# Editing a minibinder against a gammaproteobacterial regulatory protein

The target, a regulatory protein from Gammaproteobacteria: MRKELINSTNVPAAVGAYSHGTAYENLIFTSGQLPVNRDTGHVVAGNISEQSKQSLENLKSVIEAGGGNMETVLKTTCYLANIEDFAEFNTIYSEMFGKDFPARSCFAVEDLPLGVLVEVEAIAHKA

The starting design, a 94-residue minibinder: GVEVEVEVDADGRLRVEVEVDLDDGTHVEVEGEVDLRDDSEDASVAENALNNIAELARILREADGRDPVKLARLARKIRRWARFAARHAPVRVQ

Predicted structure:
């Protein structure tokens, strides 16, 4: 069986050697989602809260394009530019998932693409 | 000591000035600007980087001086972000 390619029209077009996500059987894997606005094609101007919201909205769109939803997310990996942003990121994250949170890794990295403050990827299952 | 100045002038330019002097001798000085009316990718990336520099500087200014490793790390991040921003906009860093 071949992997399925996932691309959402609700997020910025994939520019480069990647898809928004892939699926195999009932599993969905997303690329890391940057806080880039689809309509402008640019990083959302704003603080960690605004960027977290955009990144997670993009993540949600890719998961839905793959046949899942936020409740079917199994694992997230969250990359922060600054560990000091964790609490504020976590507030937005908690609001976006609501309850029954997926497994999570969250940590700070040296640099992220385009100078963003946050990037999130996920593994989910189809609903 | 940490000094942070952020302003938007009448022409819609964001200006960020940061000066960091730590007890271990670390000195970082950043002066940058970007036209907020410019919708290019370079301007967007530079604006985000300058806002992040300003926020890191505020975090460093409010940090408890009892953790010199953390202070040095934040200062180095400010310098790295400034060098990154300089590839996209008029930013000077020392």
């Amino acid at each position: 069986m071949r992997k399925e390619l996932i691309n959402s029209t609700n997020v910025p077009a994939a520019v480069g050697a990647y898809s928004h996500g892939t699926a195999y059987e009932n599993l969905i894997f997303t690329s890391g989602q940057l806080p880039v606005n689809r309509d402008t094609g640019h990083v959302v101007a704003g603080n960690i809260s605004e960027q977290s919201k955009q990144s997670l909205e993009n993540l949600k769109s890719v998961i839905e394009a793959g046949g899942g939803n936020m409740e079917t997310v199994l694992k997230t990996t969250c990359y922060l530019a600054n560990i000091e942003d964790f609490a504020e990121f976590n507030t937005i994250y908690s609001e976006m998932f609501g309850k029954d949170f997926p497994a999570r890794s969250c940590f700070a990295v040296e640099d992220l693409p385009l100078g963003v403050l946050v990037e999130v990827e996920a593994i989910a299952h189809k609903a | 000591g940490v000094e942070v100045e952020v302003e938007v002038d009448a022409d819609g330019r964001l200006r960020v000035e940061v000066e960091v002097d730590l007890d271990d001798g670390t000195h970082v000085e950043v002066e940058g600007e970007v036209d907020l009316r410019d919708d290019s990718e370079d301007a967007s990336v530079a604006e985000n980087a300058l806002n992040n520099i300003a926020e890191l500087a505020r975090i460093l200014r409010e940090a408890d001086g009892r953790d010199p490793v953390k202070l040095a790390r934040l200062a180095r991040k400010i310098r790295r972000w400034a060098r990154f921003a300089a590839r996209h906009a008029p930013v000077r860093v020392q």

The binder lays two helices across a site made largely of loops. Helix 1 runs from target His42 and Val43, past Leu114 and Leu117, to Asn82 and Glu84. Helix 2 brings basic side chains to target Glu84, Ala81, Glu110 and Asp111, and aromatic rings to the loop around Gly115.

Nothing here is measured in a lab: the structures are predicted, and each effect is judged from the computed interface. Every candidate is made from, and compared with, the working design, the best one so far.

## 1. S40Y+R80M+W81L

S40Y+R80M+W81L in the binder is expected to lower affinity for the target. On helix 2, Arg80 forms salt bridges with target Glu110 and Asp111, and Trp81 rests against target Gly115. Binder Ser40, in a loop, only grazes target His42. The candidate cannot be placed reliably, so its contacts are unknown, but methionine cannot pair with acids, which is a plausible cost.

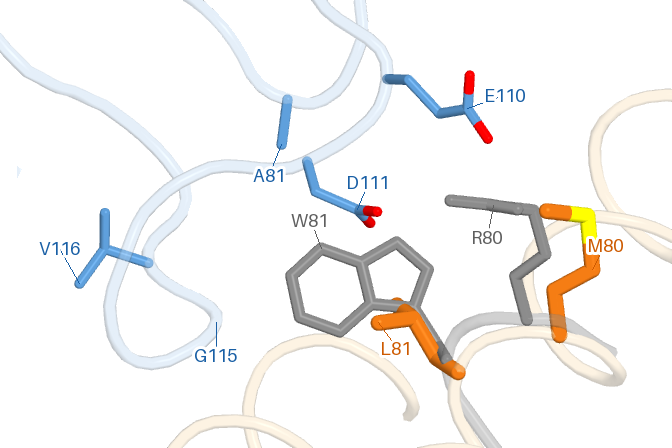
W81L and R80M near target Glu110, Asp111 and Gly115, with old side chains in gray, new ones in orange and target residues in blue. In every panel, a dashed line is a polar contact in that particular model; the discussion ignores those that don't recur across predictions.

## 2. E41I+K70E+R73K

Introduced into the working design, E41I+K70E+R73K produces a predicted loss in binding. Binder Arg73 pairs with target Glu84, with Lys70 close by, while Glu41 on helix 1 brushes target His42 and Leu114. No dependable complex emerges. My reading is that an acid at 70 and a shorter base at 73 make helix 2 a poorer partner for target Glu84.

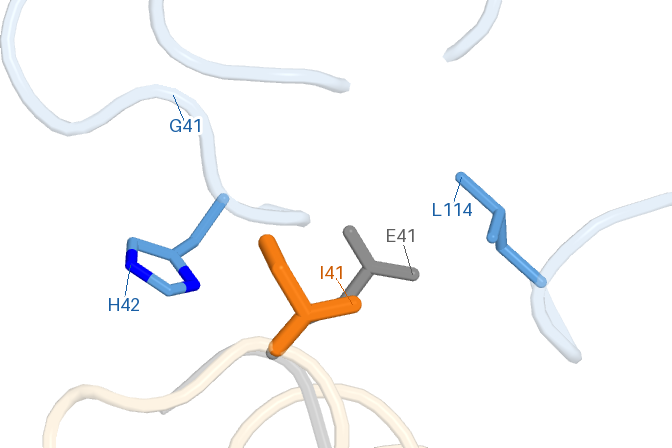
E41I beside target Gly41, His42 and Leu114.

## 3. V8E+V45E+K70R+F84R

V8E+V45E+K70R+F84R probably impairs binding, according to the prediction. Binder Val45 and Phe84 both lean on target Leu114, and the ring also covers Gly115. Both become charged, and the resulting arrangement is uncertain. A carboxylate beside that leucine may be unfavorable, and replacing Val8, on strand 1 away from the interface, could disturb the binder's fold.

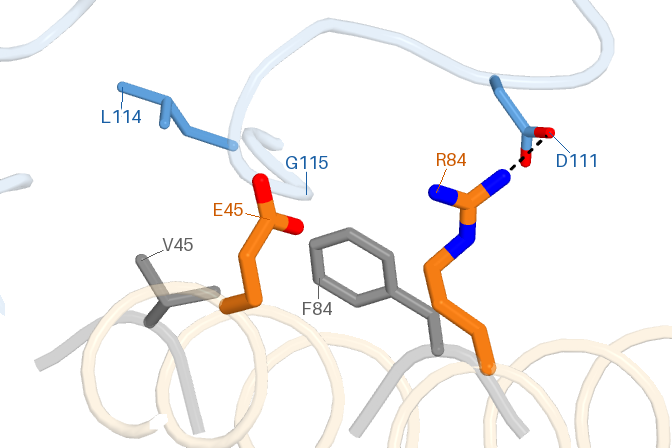
F84R and V45E with target Asp111, Leu114 and Gly115.

## 4. E55K

Given E55K, predicted binding to the target stays level. Glu55 on helix 1 has no lasting partner, whereas lysine forms salt bridges with target Asp85 and Glu88. Binder Ser44 also gains a hydrogen bond to the backbone of target Val43. The charges match, but exposed ion pairs may only just repay the cost of shedding water. The edit is not kept.

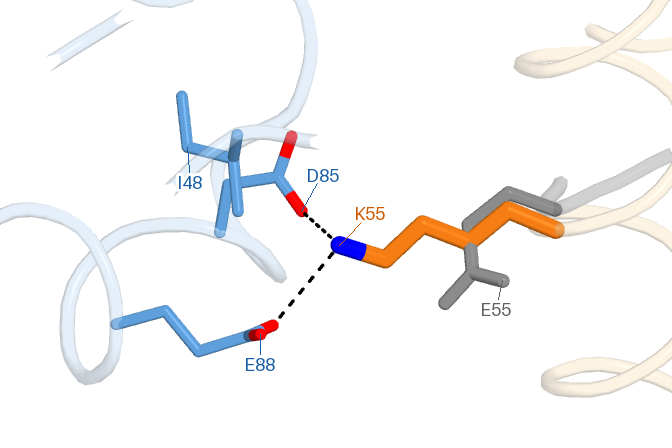
E55K facing target Ile48, Asp85 and Glu88.

## 5. A49L+W81L+F84R

A49L+W81L+F84R is expected to leave affinity essentially intact. Leu49 on helix 1 reaches target Gly115, which Leu81 no longer covers. Binder Arg84 trades the old ring's packing for a salt bridge to target Asp111 and a hydrogen bond to the Leu112 backbone. Meanwhile, binder Asn48 settles against target Gly115 but loses its hydrogen bonds to that residue and Gln51. Gains and losses seem to cancel, and the starting design stays.

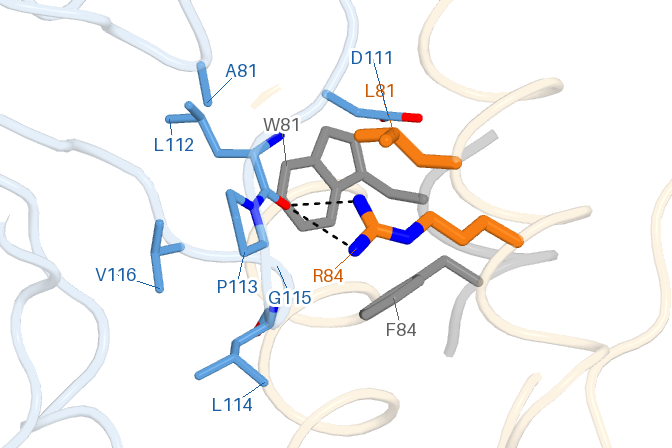
F84R and W81L along the target loop from Asp111 to Val116.

## 6. V6A+E55K+L71E

In the working design, V6A+E55K+L71E produces a computed gain in binding. Binder Lys55 again pairs with target Asp85 and Glu88. Along helix 1, Glu47 now meets target Ala45, while Val45 leaves target Leu114. Since E55K alone is neutral, V6A or L71E presumably contributes, yet neither position, on strand 1 and helix 2 respectively, has steady contact with the target. The contacts leave the gain partly unexplained. All three edits carry forward.

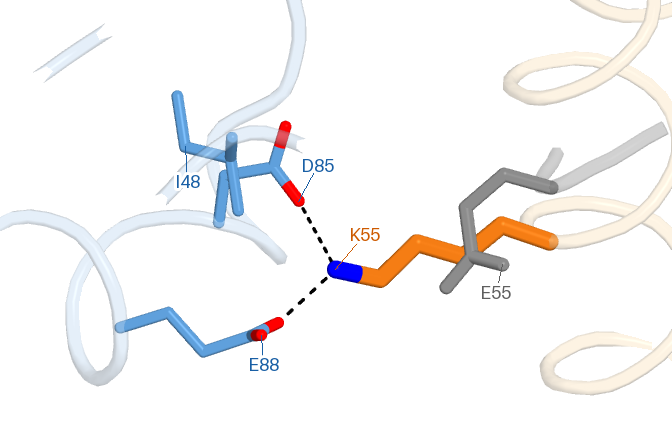
E55K with target Asp85, Glu88 and nearby Ile48.

## 7. E41H+N52T+K55I+W81Y

E41H+N52T+K55I+W81Y probably impairs binding, and the predicted loss is large. Isoleucine cannot maintain the salt bridges from binder Lys55 to target Asp85 and Glu88. Threonine may be too short to replace binder Asn52, which hydrogen-bonds to target Asn82 and lies against Leu117. The binder's ring over target Ala81 and Gly115 changes too. Without a trustworthy structure, these remain suspects only.

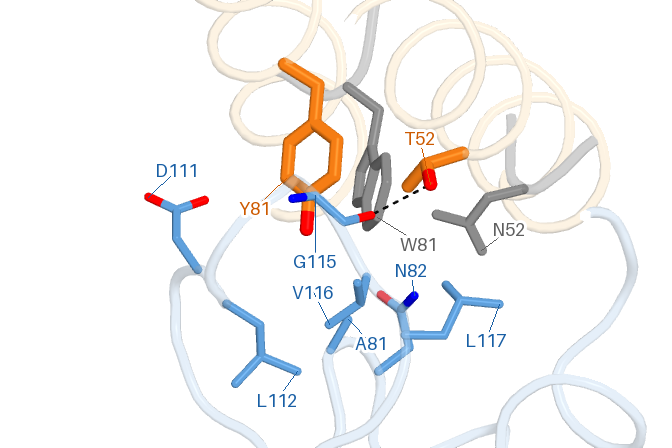
W81Y and N52T among target Ala81, Asn82, Gly115 and Leu117.

## 8. L74H

With L74H, modelled binding to the target drops. Leu74 on helix 2 makes only glancing contact with target Glu84, and the histidine variant has no well-defined placement. So faint a contact hardly explains the loss. Perhaps the leucine helps seat the binder's helices, a job a polar ring would do less well.

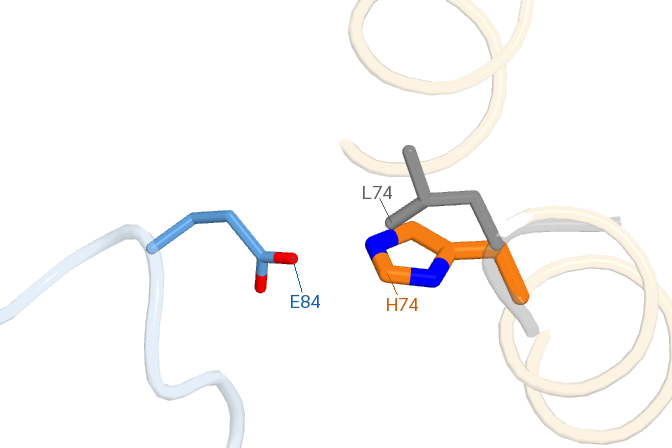
L74H next to target Glu84.

## 9. A6G+K55R+L60A+R92E

A6G+K55R+L60A+R92E is expected to reduce affinity. Of these binder positions, only 55 engages the target, at Asp85 and Glu88. Arginine keeps the charge, though the model is too uncertain to say whether the pairing survives. The trouble could equally be internal, since glycine tends to weaken a strand and alanine at 60 removes nonpolar bulk from helix 1.

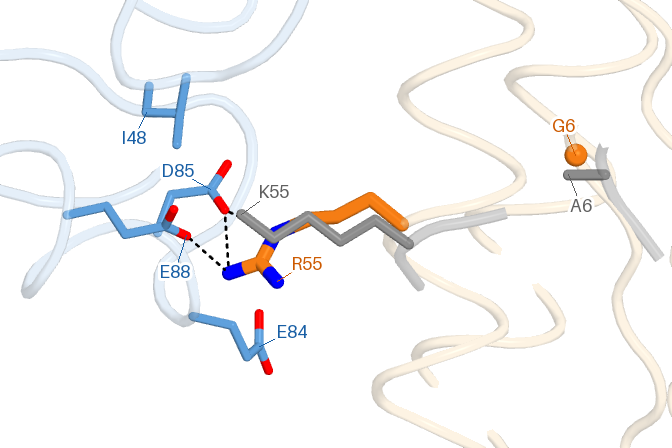
K55R and A6G, shown with target Glu84, Asp85 and Glu88.

## 10. E41R+E47I+K70R

Added to the working design, E41R+E47I+K70R produces no net change in predicted binding. Binder Arg70 turns a marginal contact with target Glu84 into a salt bridge, but Ile47 gives up the contact Glu47 makes with target Ala45. Arg41, like the glutamate it replaces, merely skims target His42 and Leu114. This looks like an even trade, and none of it is retained.

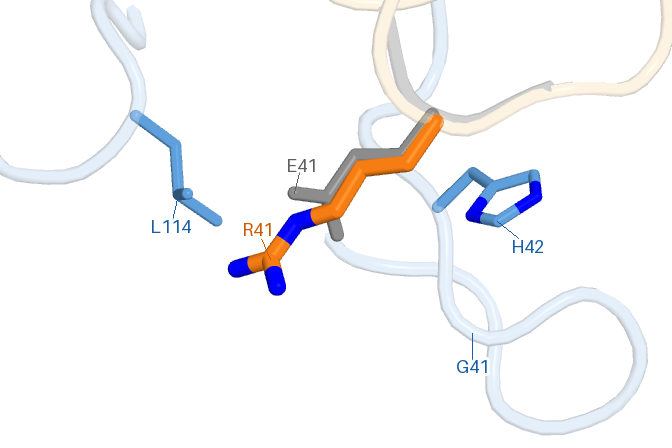
E41R near target Gly41, His42 and Leu114.

## 11. V28M+L56V+I59Q+K77R

V28M+L56V+I59Q+K77R probably weakens binding severely, as modelled. Binder Lys77 hydrogen-bonds to target Asn82 and the Ala81 backbone, where arginine's broad guanidinium group may not fit. On helix 1, Ile59 rests on target Glu84 and Leu56 lightly meets Asn82, so those edits also remove nonpolar surface nearby. Binder Val28 lies off the interface. No reliable complex is available to separate these effects.

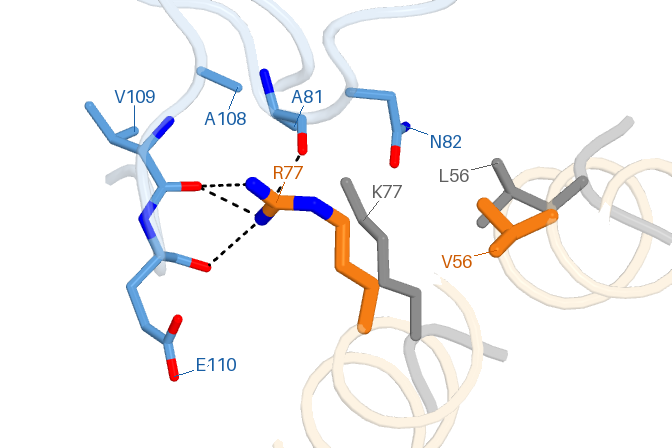
K77R and L56V around target Ala81, Asn82, Val109 and Glu110.

## 12. S40T+W81T+F84Q+A89G

Given S40T+W81T+F84Q+A89G, predicted binding rises sharply. Helix 2 gives up its aromatic contacts with target Ala81, Leu114 and Gly115: Thr81 has no steady partner, and Gln84 hydrogen-bonds to target Asp111. Binder Lys77 lets go of target Asn82 and adds hydrogen bonds to the backbone of Val109 and Glu110, while binder Val45 returns to target Leu114. In the binder's loops, position 40 still only grazes target His42 and 89 stays clear.

Removing the bulky rings may let the helices seat better, bringing the lysine's ammonium group to those carbonyls, though no single edit can take the credit. All four carry forward.

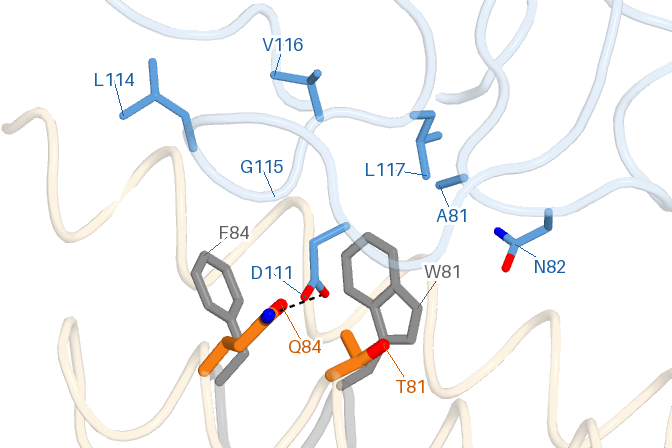
W81T and F84Q opposite target Ala81, Asp111, Leu114 and Gly115.

## 13. E41M+L56P+K77R

E41M+L56P+K77R is expected to lower affinity greatly. In the working design, Glu41 now engages target His42, Leu56 sits against target Asn82, and Lys77 holds the target backbone at Ala81, Val109 and Glu110. The candidate's placement is unresolved. Proline is likely to distort helix 1, and arginine may again be the wrong shape for the lysine's niche.

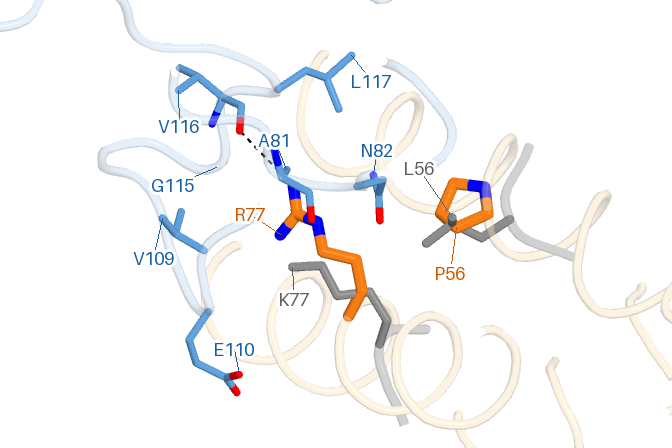
K77R and L56P with target Ala81, Asn82, Val109 and Glu110.

## 14. E41L

Introduced alone, E41L produces a gain in computed binding. Binder Leu41 lies against target His42, although the backbone hydrogen bond made by Glu41 is gone. A turn along the helix, Ser44 now contacts target Val43 and hydrogen-bonds to its backbone. Leucine plausibly offers the histidine ring a better nonpolar surface and settles this end of helix 1. Isoleucine and methionine at 41 appear only alongside other edits, which could mask a similar benefit. Leu41 joins the working design.

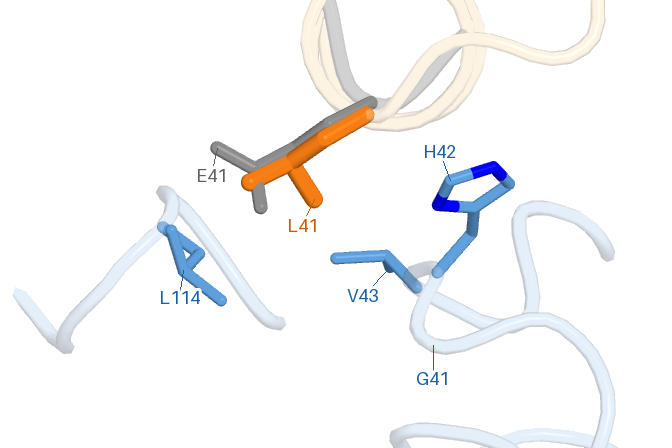
E41L beside target His42, Val43 and Leu114.

## 15. V45F+N51H+L56F

V45F+N51H+L56F probably impairs binding, by a wide margin in the prediction. All three positions are on the contact face of helix 1: Val45 meets target Leu114, Asn51 hydrogen-bonds to the backbone of target Ala45, and Leu56 meets target Asn82. Each receives a larger, rigid side chain. I suspect crowding, though there is no credible structure in which to check it.

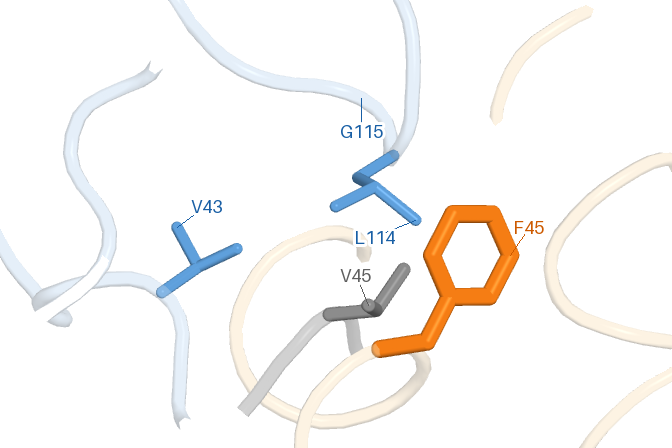
V45F near target Val43, Leu114 and Gly115.

## 16. D39L+K55E+K70N

With D39L+K55E+K70N, predicted binding drops steeply. Binder position 55 again presents an acid to target Asp85 and Glu88, presumably exchanging attraction for repulsion. That swap makes little difference in the starting design, however, so the other edits may matter too. Binder Asp39 makes a backbone hydrogen bond with target His42, and Lys70 now lies along target Glu84. What replaces these contacts is uncertain.

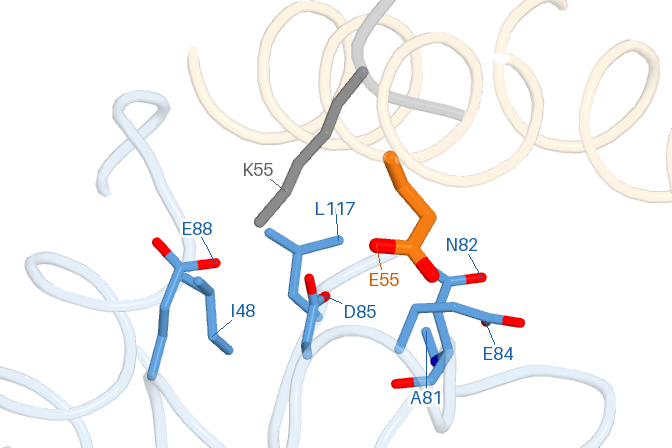
K55E, with the variant laid onto the earlier design's pose, near target Glu84, Asp85 and Glu88.

## 17. L56A

L56A is expected to cost a great deal of affinity. Binder Leu56 covers target Asn82, and a methyl group is unlikely to reach as far. The candidate cannot be docked with confidence, but the single edit pins the loss on this position. The leucine may both fill space at the interface and support the binder's own packing.

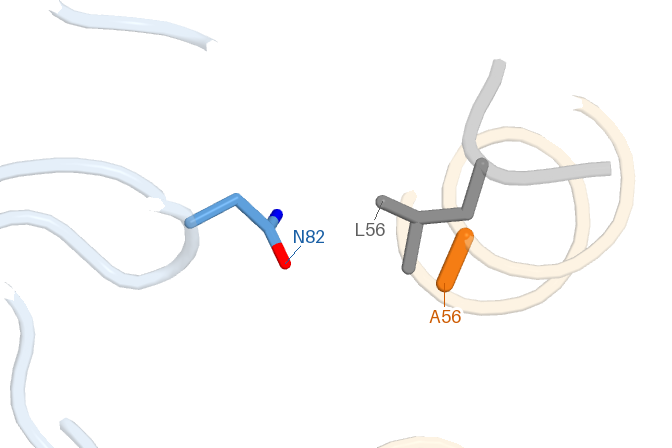
L56A opposite target Asn82.

## What this target wants from a binder

The best design overall comes from candidate 14: GVEVEAEVDADGRLRVEVEVDLDDGTHVEVEGEVDLRDDTLDASVAENALNNIAKLARILREADGRDPVKEARLARKIRRTARQAARHGPVRVQ

It carries V6A+S40T+E41L+E55K+L71E+W81T+F84Q+A89G and is predicted to bind far better than the start, with a confidently modelled interface.

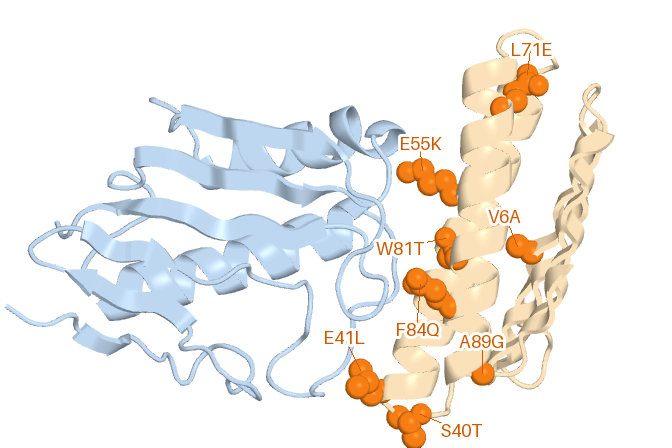
The whole final complex, with the target in pale blue, the binder in pale orange and side chains that differ from the start as orange spheres.

On helix 1, the predictions favor medium-sized aliphatic side chains: Leu41 against target His42, Val45 against target Leu114, Leu56 against target Asn82 and Ile59 against target Glu84. The two leucines have the cleanest support, from single edits. Between them, binder Ser44, Asn48, Asn51 and Asn52 supply short polar groups for hydrogen bonds, often to the target's backbone.

Opposite the target's acids, the favored design is basic. Lys55 meets target Asp85 and Glu88, though it brings no gain alone, Arg73 meets target Glu84, and Arg80 meets target Glu110 and Asp111. Binder Lys77 reaches the target's backbone carbonyls, in a design where smaller, polar Thr81 and Gln84 replace the aromatic pair.

The predictions argue directly against alanine at binder position 56 and histidine at 74. Less certainly, because those edits come in groups, they discourage proline or bulky rings on the contact face of helix 1, arginine at 77, and removing the positive charges that face the target's acidic side chains.